# Designing an antibody Fv against an Actinomadura UspA domain-containing protein

The starting design is an antibody Fv whose heavy and light variable domains both rest against a UspA domain-containing protein from Actinomadura. All structures and outcomes here come from computational prediction, and real binding may differ.

Target: MSARLLLAVEDSPAALAAARYAVELARTLHAGITAVAVVPNGALVATATATATATAGTFDVPNGDGPTHPPARTVLGHIERLAHLEEVRLQTVRRSGDVARRVLDEARRVGPDLIVLGRAENSASADRAVLAPWVTRVLESAHQPVLVVPAEWRPRGSRPARGPLGRPGS

Starting design: VH: EVQLLESGGGLVQPGGSLRLSCAASGFTFSDVDMGWVRQAPGKGLEWVSSIYGNSGNTYYADSVKGRFTISRDNSKNTLYLQMNSLRAEDTAVYYCAKTDPYNPSRGFDYWGQGTLVTVSS VL: DIQMTQSPSSLSASVGDRVTITCRASQYVDNDLNWYQQKPGKAPKLLIYSASNLQSGVPSRFSGSGSGTDFTLTISSLQPEDFATYYCQQYYSDVKTFGQGTKVEIK

Predicted structure:
């Protein structure tokens, strides 16, 4: 049985790092990814209008498999391309509203083995980063293991290649 | 190209049982949330039950909870509704419906033609 | 369960009229509100999803608005083929309740 990951996607550097991590992990585990893109109410309406304009003639036309392709510069566009390159099965789901609520709704719908999300932060308090409230709420309410990826995370293979002479033991 | 075909309706006495089937084609069945919606003659739509595609979690209207069981067989692309302890108020056309797995906010984006269940002595 | 109340229960209107149907949820449902059209003897058909998004193939004279608890379906210029019953449905909870329906009759 192959594992299934649920990736929470929102517009942030942490979400981009989480997307990269999820693809790396899914490739290693031979797992599939469901990516849920959550935007605030109102923002989805504006995004849907822009998406419809950008994909005129293909927006939500078929009741078949597969979503419309997101614009290349979004986090969804990035993970779609990366999953394709890494041959990781990806499904995307679009939701609007409260991020924590929609992530938890998708966890119940999909039944993933692991939830992957970015360490989204509010402003620091003293010398500590404070988790965004929606991250805390997912951690408190999820029935699955949750993995939180810091925005600074980089894949091991993302460094510029130094040719085939990689350091032994590094 | 999407098709949902309900079957298994008919006449049954109160307290009896009946099993409805919905044969699905034209989409990847296993990823799709499915539901049953009924309509009594001359009345409005009433949601009966749903089953999520990936998790398999099931939910029921209070009016049928404990008497009806929704299930699916992904190898046969078929949705089922087992109806037990039937009552006269269960008389309705039963529709099979699917959701869009890529945008669940669409609710039931495709419906079958329905199958009639009549519960009377 | 979230109760959905539609108003009016029925209405009669002339071709070309603007028709407005309302739907009120007993609890907050965000934008998770769909509208369906049903003609006699036929299965329901999705018109509007997420309160305001037009389903593919649905004429642009249909529109939806609202959020939270109060929602509206509007037909900007009623056509003869719009004779039908209209239902709202919340999809916010796992228990997916419908409104009681609004029958639109053309004079």
């Amino acid at each position: 049985m192959s594992a299934r990951l649920l990736l929470a996607v929102e517009d942030s550097p942490a979400a981009l790092a989480a997307a990269r991590y999820a693809v790396e992990l899914a490739r290693t585990l031979h797992a599939g990814i469901t990516a849920v893109a959550v935007v605030p109410n109102g923002a989805l309406v504006a995004t849907a209008t822009a998406t419809a304009t950008a994909t005129a003639g293909t927006f939500d036309v078929p009741n078949g498999d597969g979503p419309t392709h997101p614009p290349a510069r979004t986090v969804l566009g990035h993970i779609e391309r990366l999953a394709h390159l890494e041959e990781v099965r990806l499904q995307t789901v679009r939701r609007s509203g409260d991020v924590a609520r929609r992530v938890l709704d998708e966890a119940r719908r999909v039944g993933p083995d692991l939830i992957v999300l970015g360490r989204a932060e509010n402003s620091a308090s003293a010398d500590r980063a404070v988790l965004a409230p929606w991250v805390t709420r997912v951690l408190e309410s999820a029935h699955q293991p949750v993995l939180v990826v810091p925005a600074e995370w980089r894949p091991r293979g993302s460094r510029p290649a130094r040719g085939p002479l990689g350091r032994p033991g590094s | 190209e999407v098709q949902l075909l309900e079957s298994g309706g008919g006449l049954v006495q109160p307290g009896g049982s009946l099993r409805l089937s919905c044969a699905a084609s034209g989409f990847t069945f296993s990823d799709v949330d499915m539901g049953w919606v009924r309509q009594a003659p001359g009345k409005g739509l009433e949601w009966v039950s749903s089953i999520y595609g990936n998790s398999g979690n099931t939910y029921y209207a209070d009016s049928v909870k404990g008497r009806f069981t929704i299930s699916r067989d992904n190898s046969k692309n078929t949705l089922y509704l087992q109806m037990n302890s039937l009552r006269a108020e269960d008389t309705a056309v039963y529709y099979c419906a699917k959701t869009d797995p890529y945008n669940p906010s669409r609710g039931f984006d495709y419906w079958g033609q329905g199958t009639l269940v009549t519960v009377s002595s | 369960d979230i109760q959905m109340t539609q108003s009016p229960s029925s209405l009669s209107a002339s071709v070309g009229d603007r028709v407005t149907i309302t739907c009120r949820a007993s609890q907050y449902v965000d934008n998770d509100l769909n509208w369906y059209q049903q003609k006699p003897g036929k299965a329901p058909k999705l018109l509007i999803y997420s309160a305001s998004n037009l389903q593919s193939g649905v004429p642009s004279r249909f529109s939806g608005s609202g959020s939270g608890t109060d929602f509206t379906l509007t037909i900007s210029s009623l056509q003869p083929e719009d004779f039908a019953t209209y239902y709202c449905q919340q999809y916010y909870s796992d228990v997916k309740t419908f409104g009681q329906g609004t029958k639109v009759e053309i004079k």

Numbering runs sequentially along each chain rather than following an antibody scheme.

Heavy D33, Y52 and P104 gather around target R109, while heavy S55 and N57 hydrogen-bond to the nearby backbone. Heavy N54 rests on target V110, and heavy Y102 on target G66 and P67. Light D30 and D32 form salt bridges with target R102, light D94 pairs with target R108, and light Y92 meets target R101. Each round alters the best design so far, called the reference.

## Round 1: heavy E109 and light L49

Q: Do heavy D to E at position 109 and light Y to L at position 49 improve complementarity with the target?

A: No, predicted binding worsens greatly, and no reliable pose emerges. Neither the CDR-H3 aspartate nor the framework tyrosine steadily touches the target in the reference, so contacts do not explain the loss.

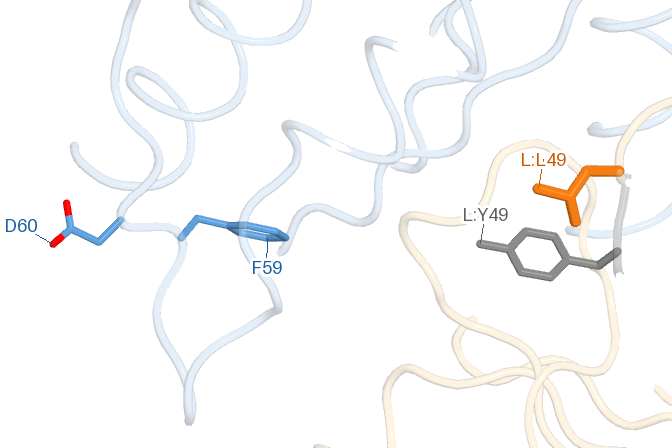
Light Y to L at position 49 near target F59 and D60, with the old side chain gray, the new one orange and target residues blue. The close-ups each come from a single predicted structure, whose polar contacts are dashed; a bond that most other predictions lack is treated as absent in the text.

## Round 2: heavy S102

Q: Suppose heavy Y to S at position 102 were introduced. What would happen to binding?

A: Probably little change at all. This CDR-H3 position gives up aromatic packing on target G66 and P67 and, in a shifted pose, forms a backbone-to-backbone hydrogen bond with target R94. Light N31 also gains a hydrogen bond to target S96. The gains may offset the loss, and the reference stays.

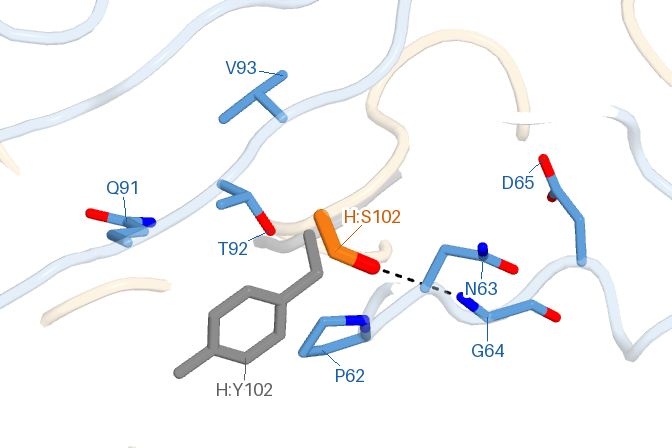
Heavy Y to S at position 102, with target P62 to D65 and Q91 to V93.

## Round 3: heavy E55

Q: How does the variant with heavy S to E at position 55 bind compared with the reference?

A: It is predicted to bind far more weakly, and cannot be placed with confidence. In CDR-H2, the serine hydrogen-bonds to the backbone of target R108 and R109. Glutamate is longer and cannot donate a side-chain hydrogen bond, so it probably suits that close approach poorly.

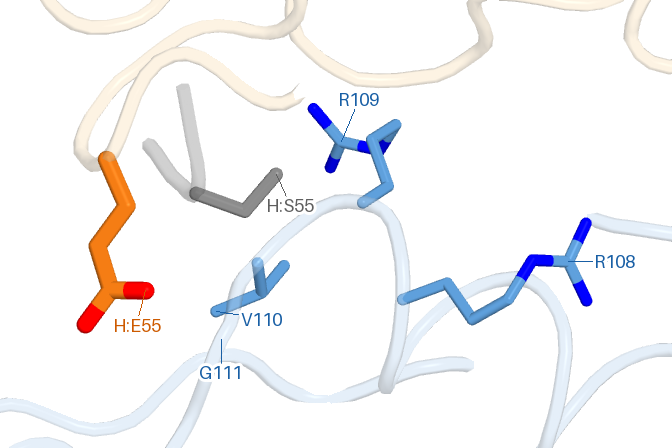
Heavy S to E at position 55, overlaid on the reference pose beside target R108 to G111.

## Round 4: heavy P52

Q: Is binding worse or better with heavy Y to P at position 52?

A: Much worse, by prediction, with no dependable pose. The CDR-H2 tyrosine lies against target R109, offering a flat ring to the long arginine side chain. Proline removes that surface and may also distort the loop.

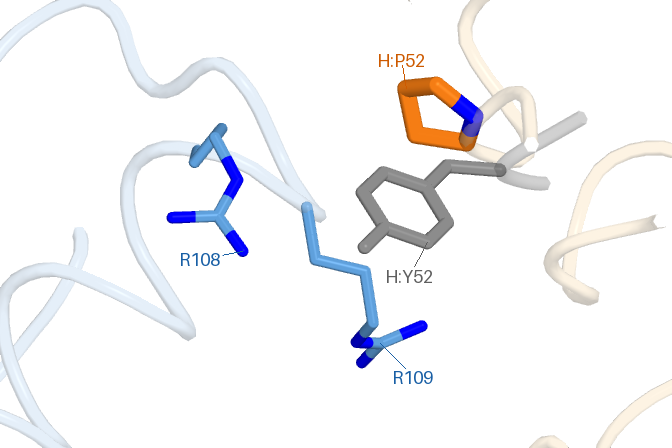
Heavy Y to P at position 52, with target R108 and R109.

## Round 5: light T30

Q: Light D to T at position 30: good idea or bad idea for binding?

A: Bad idea in the model; affinity drops sharply and the pose becomes uncertain. Neutral threonine cannot keep the salt bridge between this CDR-L1 aspartate and target R102, which suggests that the charge matters.

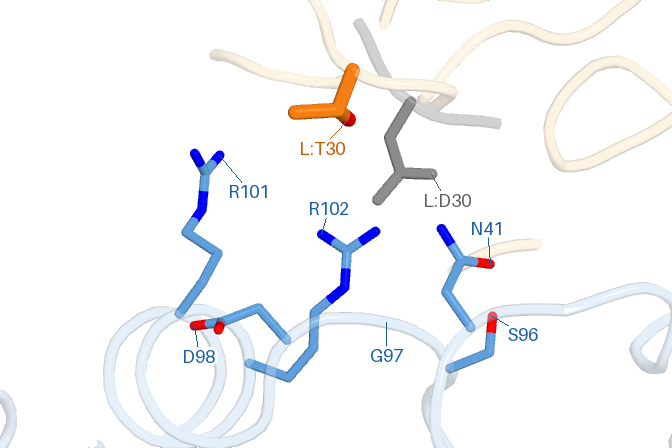
Light D to T at position 30, with nearby target residues including R101 and R102.

## Round 6: heavy E109 and light N94

Q: Is heavy D to E at position 109, with light D to N at position 94, deleterious to binding?

A: Yes, it is predicted to be highly deleterious, leaving no trustworthy pose. Asparagine removes the CDR-L3 charge that pairs with target R108. However, heavy E109 also features in round 1's loss, so either substitution could be responsible.

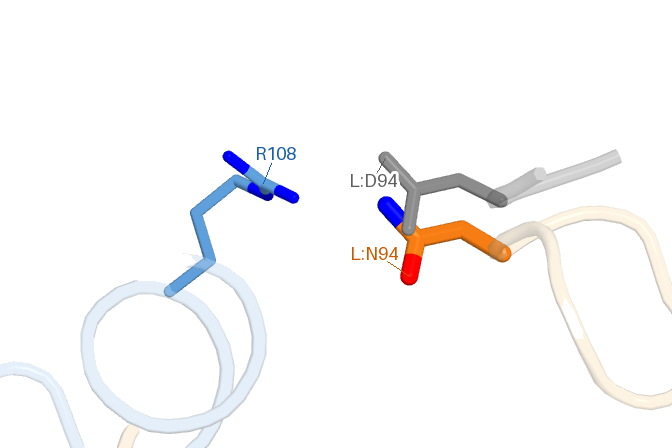
Light D to N at position 94, with target R108.

## Round 7: heavy E59 and light G55

Q: Do heavy Y to E at position 59 and light Q to G at position 55 improve the fit?

A: No, modelled binding worsens greatly, with no convincing placement. The CDR-H2 tyrosine only grazes target R108, and the CDR-L2 glutamine has no lasting contact, leaving the result unexplained. An extra acid near an arginine is evidently no guarantee.

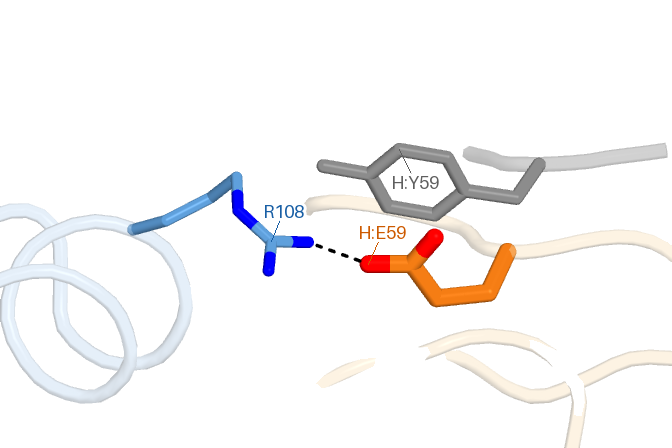
Heavy Y to E at position 59, with target R108.

## Round 8: heavy L27 and light K94

Q: Suppose heavy F to L at position 27 and light D to K at position 94 were introduced. What would happen to binding?

A: It would probably weaken, and the pose is unresolved. Lysine puts a positive charge where aspartate pairs with target R108, making repulsion plausible. The CDR-H1 phenylalanine has no steady target contact, but its replacement could affect the loop's shape.

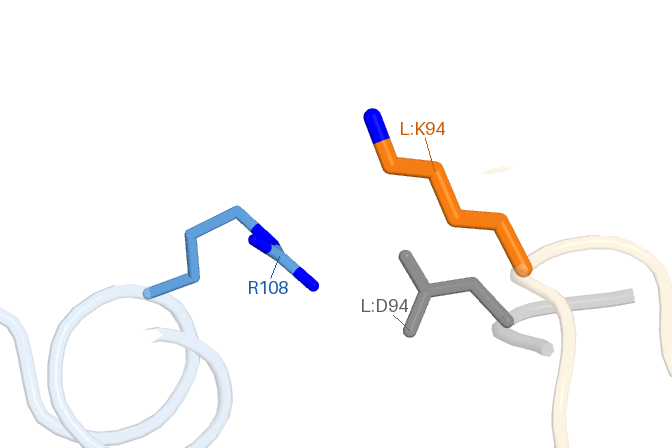
Light D to K at position 94, with target R108.

## Round 9: heavy S28 and D55

Q: How does the variant with heavy T to S at position 28 and heavy S to D at position 55 compare with the reference?

A: It is expected to bind far more weakly, without a reliable pose. T28 in CDR-H1 makes no stable contact, whereas S55 bonds to the target backbone. Together with round 3, this suggests that an acid of either length is unwelcome at 55, perhaps because it faces backbone carbonyls. The reference is still the starting design.

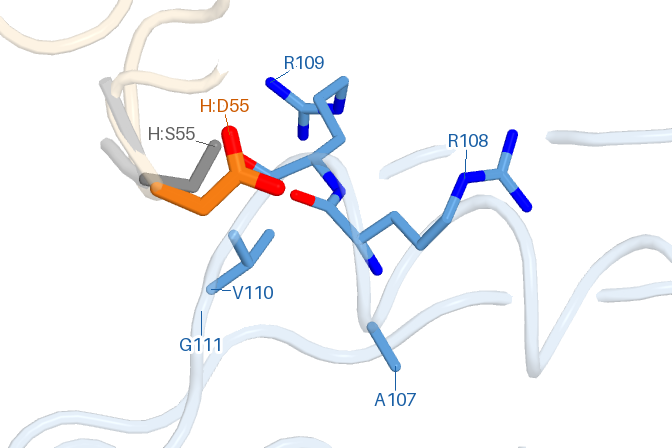
Heavy S to D at position 55, overlaid on the reference pose beside target A107 to G111.

## Round 10: heavy N102 and light R91

Q: Is binding worse or better with heavy Y to N at position 102 and light Y to R at position 91?

A: Better, as predicted, and both substitutions carry forward. The pose shifts, and heavy N102 trades the packing on target G66 and P67 for a target strand. It pairs backbones with R94, as serine does, and also hydrogen-bonds to the backbone of T92. Heavy N54 gains a hydrogen bond to target Q91, and heavy S55 pairs backbones with target V110.

Light position 91, in CDR-L3, has no steady contact before or after, though an indirect contribution cannot be excluded.

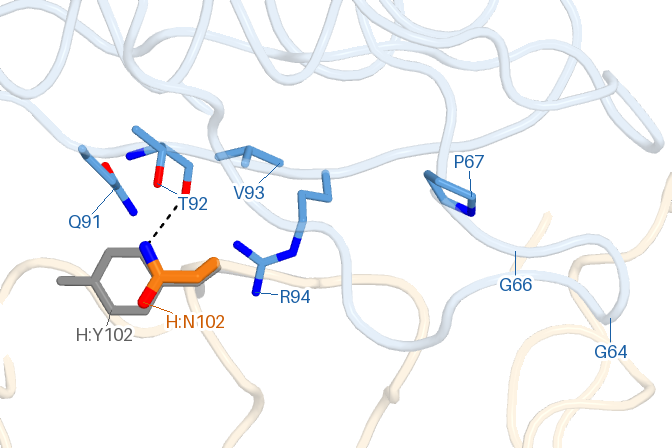
Heavy Y to N at position 102, with target G64, G66, P67 and Q91 to R94.

## Round 11: heavy D105

Q: Is heavy S to D at position 105 a good idea or a bad idea for binding?

A: Good idea; computed affinity rises, and this becomes the reference. The CDR-H3 serine only brushes target R95. Aspartate packs against it, forms salt bridges with target R95 and R102, and hydrogen-bonds to both the backbone and side chain of target S96. A short acid seems well matched to this basic, polar site.

Light D30 switches from target R102 to R101, which light D32 also engages. Hydrogen bonds from heavy N54 to target Q91 and light Y92 to target R101 are lost.

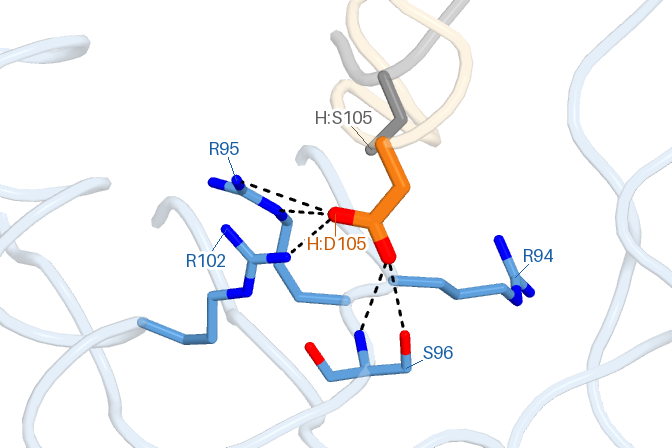
Heavy S to D at position 105, with target R94, R95, S96 and R102.

## Round 12: heavy F54 and light T92

Q: Is heavy N to F at position 54, with light Y to T at position 92, deleterious to binding?

A: No, it is predicted to be about neutral, and the reference stands. Phenylalanine extends CDR-H2 packing from target V110 to R4 and Q91, and light N31 gains a hydrogen bond to target R102. In CDR-L3, threonine exchanges packing on target R101 for a backbone hydrogen bond. Heavy S55 and N57 lose bonds to the target backbone around R108, so gains and losses may cancel.

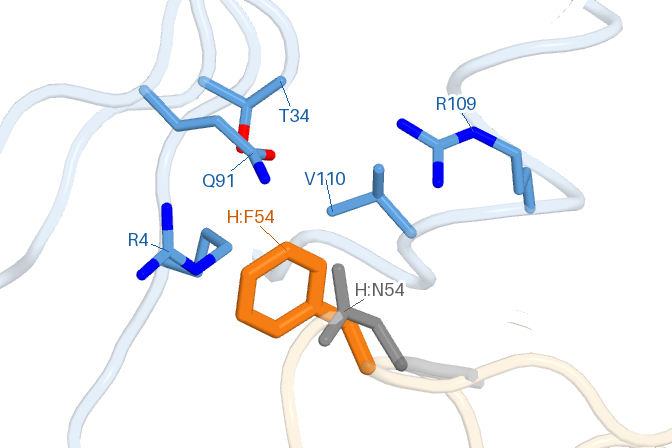
Heavy N to F at position 54, with target R4, T34, Q91, R109 and V110.

## Round 13: heavy S106 and light K94

Q: Do heavy R to S at position 106 and light D to K at position 94 improve complementarity?

A: No, predicted binding worsens. The CDR-H3 substitution loses only a glancing contact with target G64. Light K94 packs on target R108, but a salt bridge gives way to two positive charges side by side. Repulsion is the likelier cause and fits round 8, although neither round isolates it.

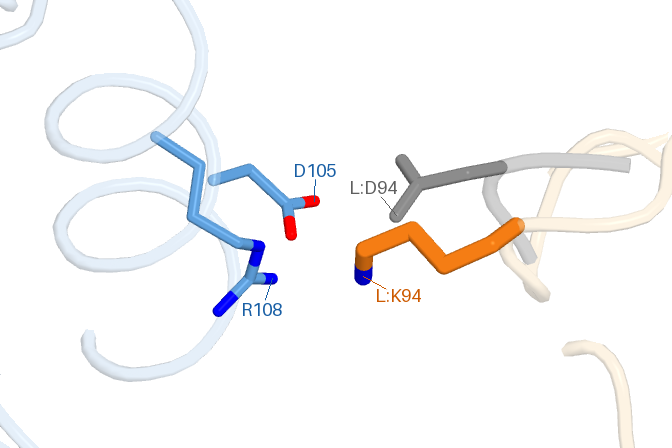
Light D to K at position 94, with target D105 and R108.

## Round 14: heavy M102 and light Q56

Q: Suppose heavy N to M at position 102 and light S to Q at position 56 were introduced. What would happen to binding?

A: Little change is expected, and neither is kept. Methionine loses the hydrogen bond to target T92 but retains backbone pairing with target R94, which may matter more than the side chain. In CDR-L2, light position 56 moves its packing from target N63 to D65. Heavy D31 gains a hydrogen bond to target Q91.

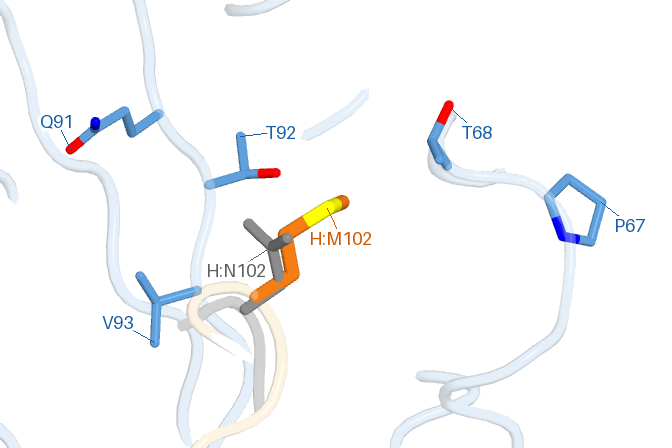
Heavy N to M at position 102, with target P67, T68 and Q91 to V93.

## Round 15: heavy W52 and I104

Q: How does the variant with heavy Y to W at position 52 and heavy P to I at position 104 compare with the reference?

A: It is modelled to bind far more weakly, in a shifted pose. Tryptophan keeps contact with target R109 but loses R108, while isoleucine in CDR-H3 keeps target R95 and R109 but loses V93. Heavy D33 and N54 lose packing, and heavy S55 loses its bond to target R108, although light N31 gains one to target R102. Extra bulk or the loss of proline's rigidity may disturb the fit around R109.

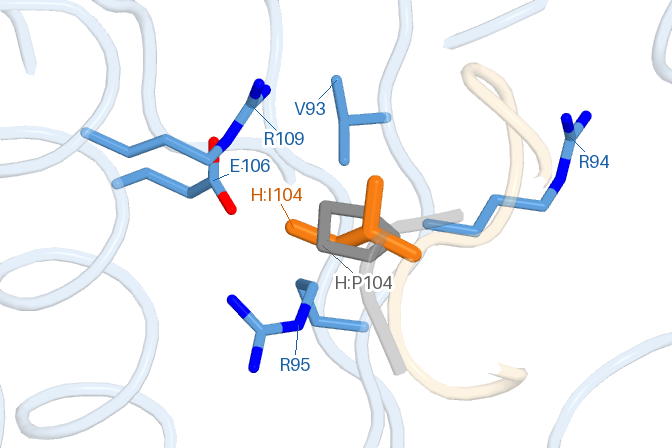
Heavy P to I at position 104, with target V93, R94, R95, E106 and R109.

## Round 16: heavy A53 and F54

Q: Is binding worse or better with heavy G to A at position 53 and heavy N to F at position 54?

A: Better in the prediction, and both are kept. F54 again spreads from target V110 onto R4 and Q91, and light N31 bonds to target R102. Heavy Y52 loses packing on target R108, and heavy S55 loses some bonds to the target backbone.

Position 53 makes no steady contact either way, but alanine may stiffen CDR-H2. Unlike round 12, this variant also keeps light Y92, so the gain cannot be assigned to one substitution.

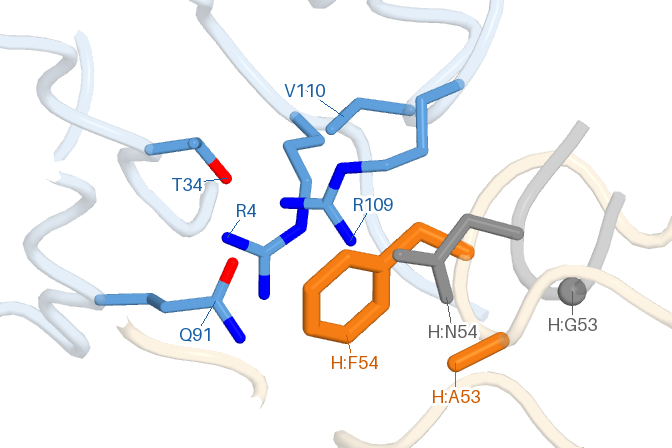
Heavy G to A at position 53 and N to F at position 54, with target R4, T34, Q91, R109 and V110.

## The final design

Round 16 gives the best design overall, carrying heavy A53, F54, N102 and D105 and light R91. It is predicted to bind far better than the start, with a confidently modelled interface.

Final design: VH: EVQLLESGGGLVQPGGSLRLSCAASGFTFSDVDMGWVRQAPGKGLEWVSSIYAFSGNTYYADSVKGRFTISRDNSKNTLYLQMNSLRAEDTAVYYCAKTDPNNPDRGFDYWGQGTLVTVSS VL: DIQMTQSPSSLSASVGDRVTITCRASQYVDNDLNWYQQKPGKAPKLLIYSASNLQSGVPSRFSGSGSGTDFTLTISSLQPEDFATYYCQQRYSDVKTFGQGTKVEIK

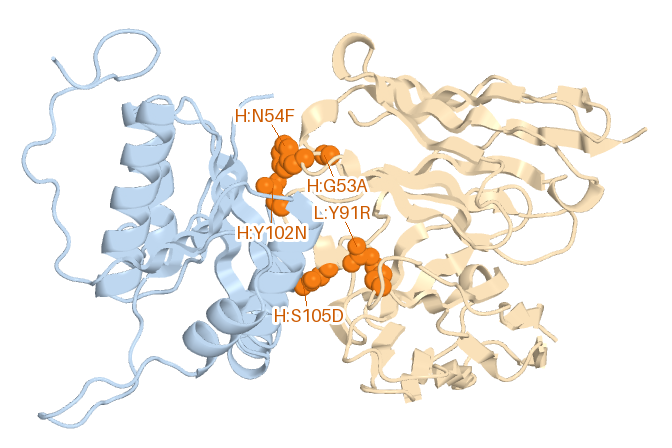
The final complex, with the target pale blue, the binder pale orange and side chains that differ from the start as orange spheres.

## What this target wants from a binder

The predictions favor well-placed acids against this arginine-rich surface: heavy D33 at target R109, heavy D105 at target R95 and S96, and light D30 and D32 at target R101 and R102. They also favor packing from heavy Y52 and P104 around target R109, heavy F54 (alongside A53) on target R4, Q91 and V110, and light Y92 on target R101. Heavy position 55 appears to need a small, neutral hydrogen-bonding side chain, while heavy 102 pairs with the backbone of target R94 and accepts several.

The predictions disfavor acids at heavy 55, proline at heavy 52, enlarging heavy 52 and 104 together, and losing the charge at light 30. Lysine at light 94 and glutamate at heavy 109 also look best avoided, though both appear only in paired substitutions.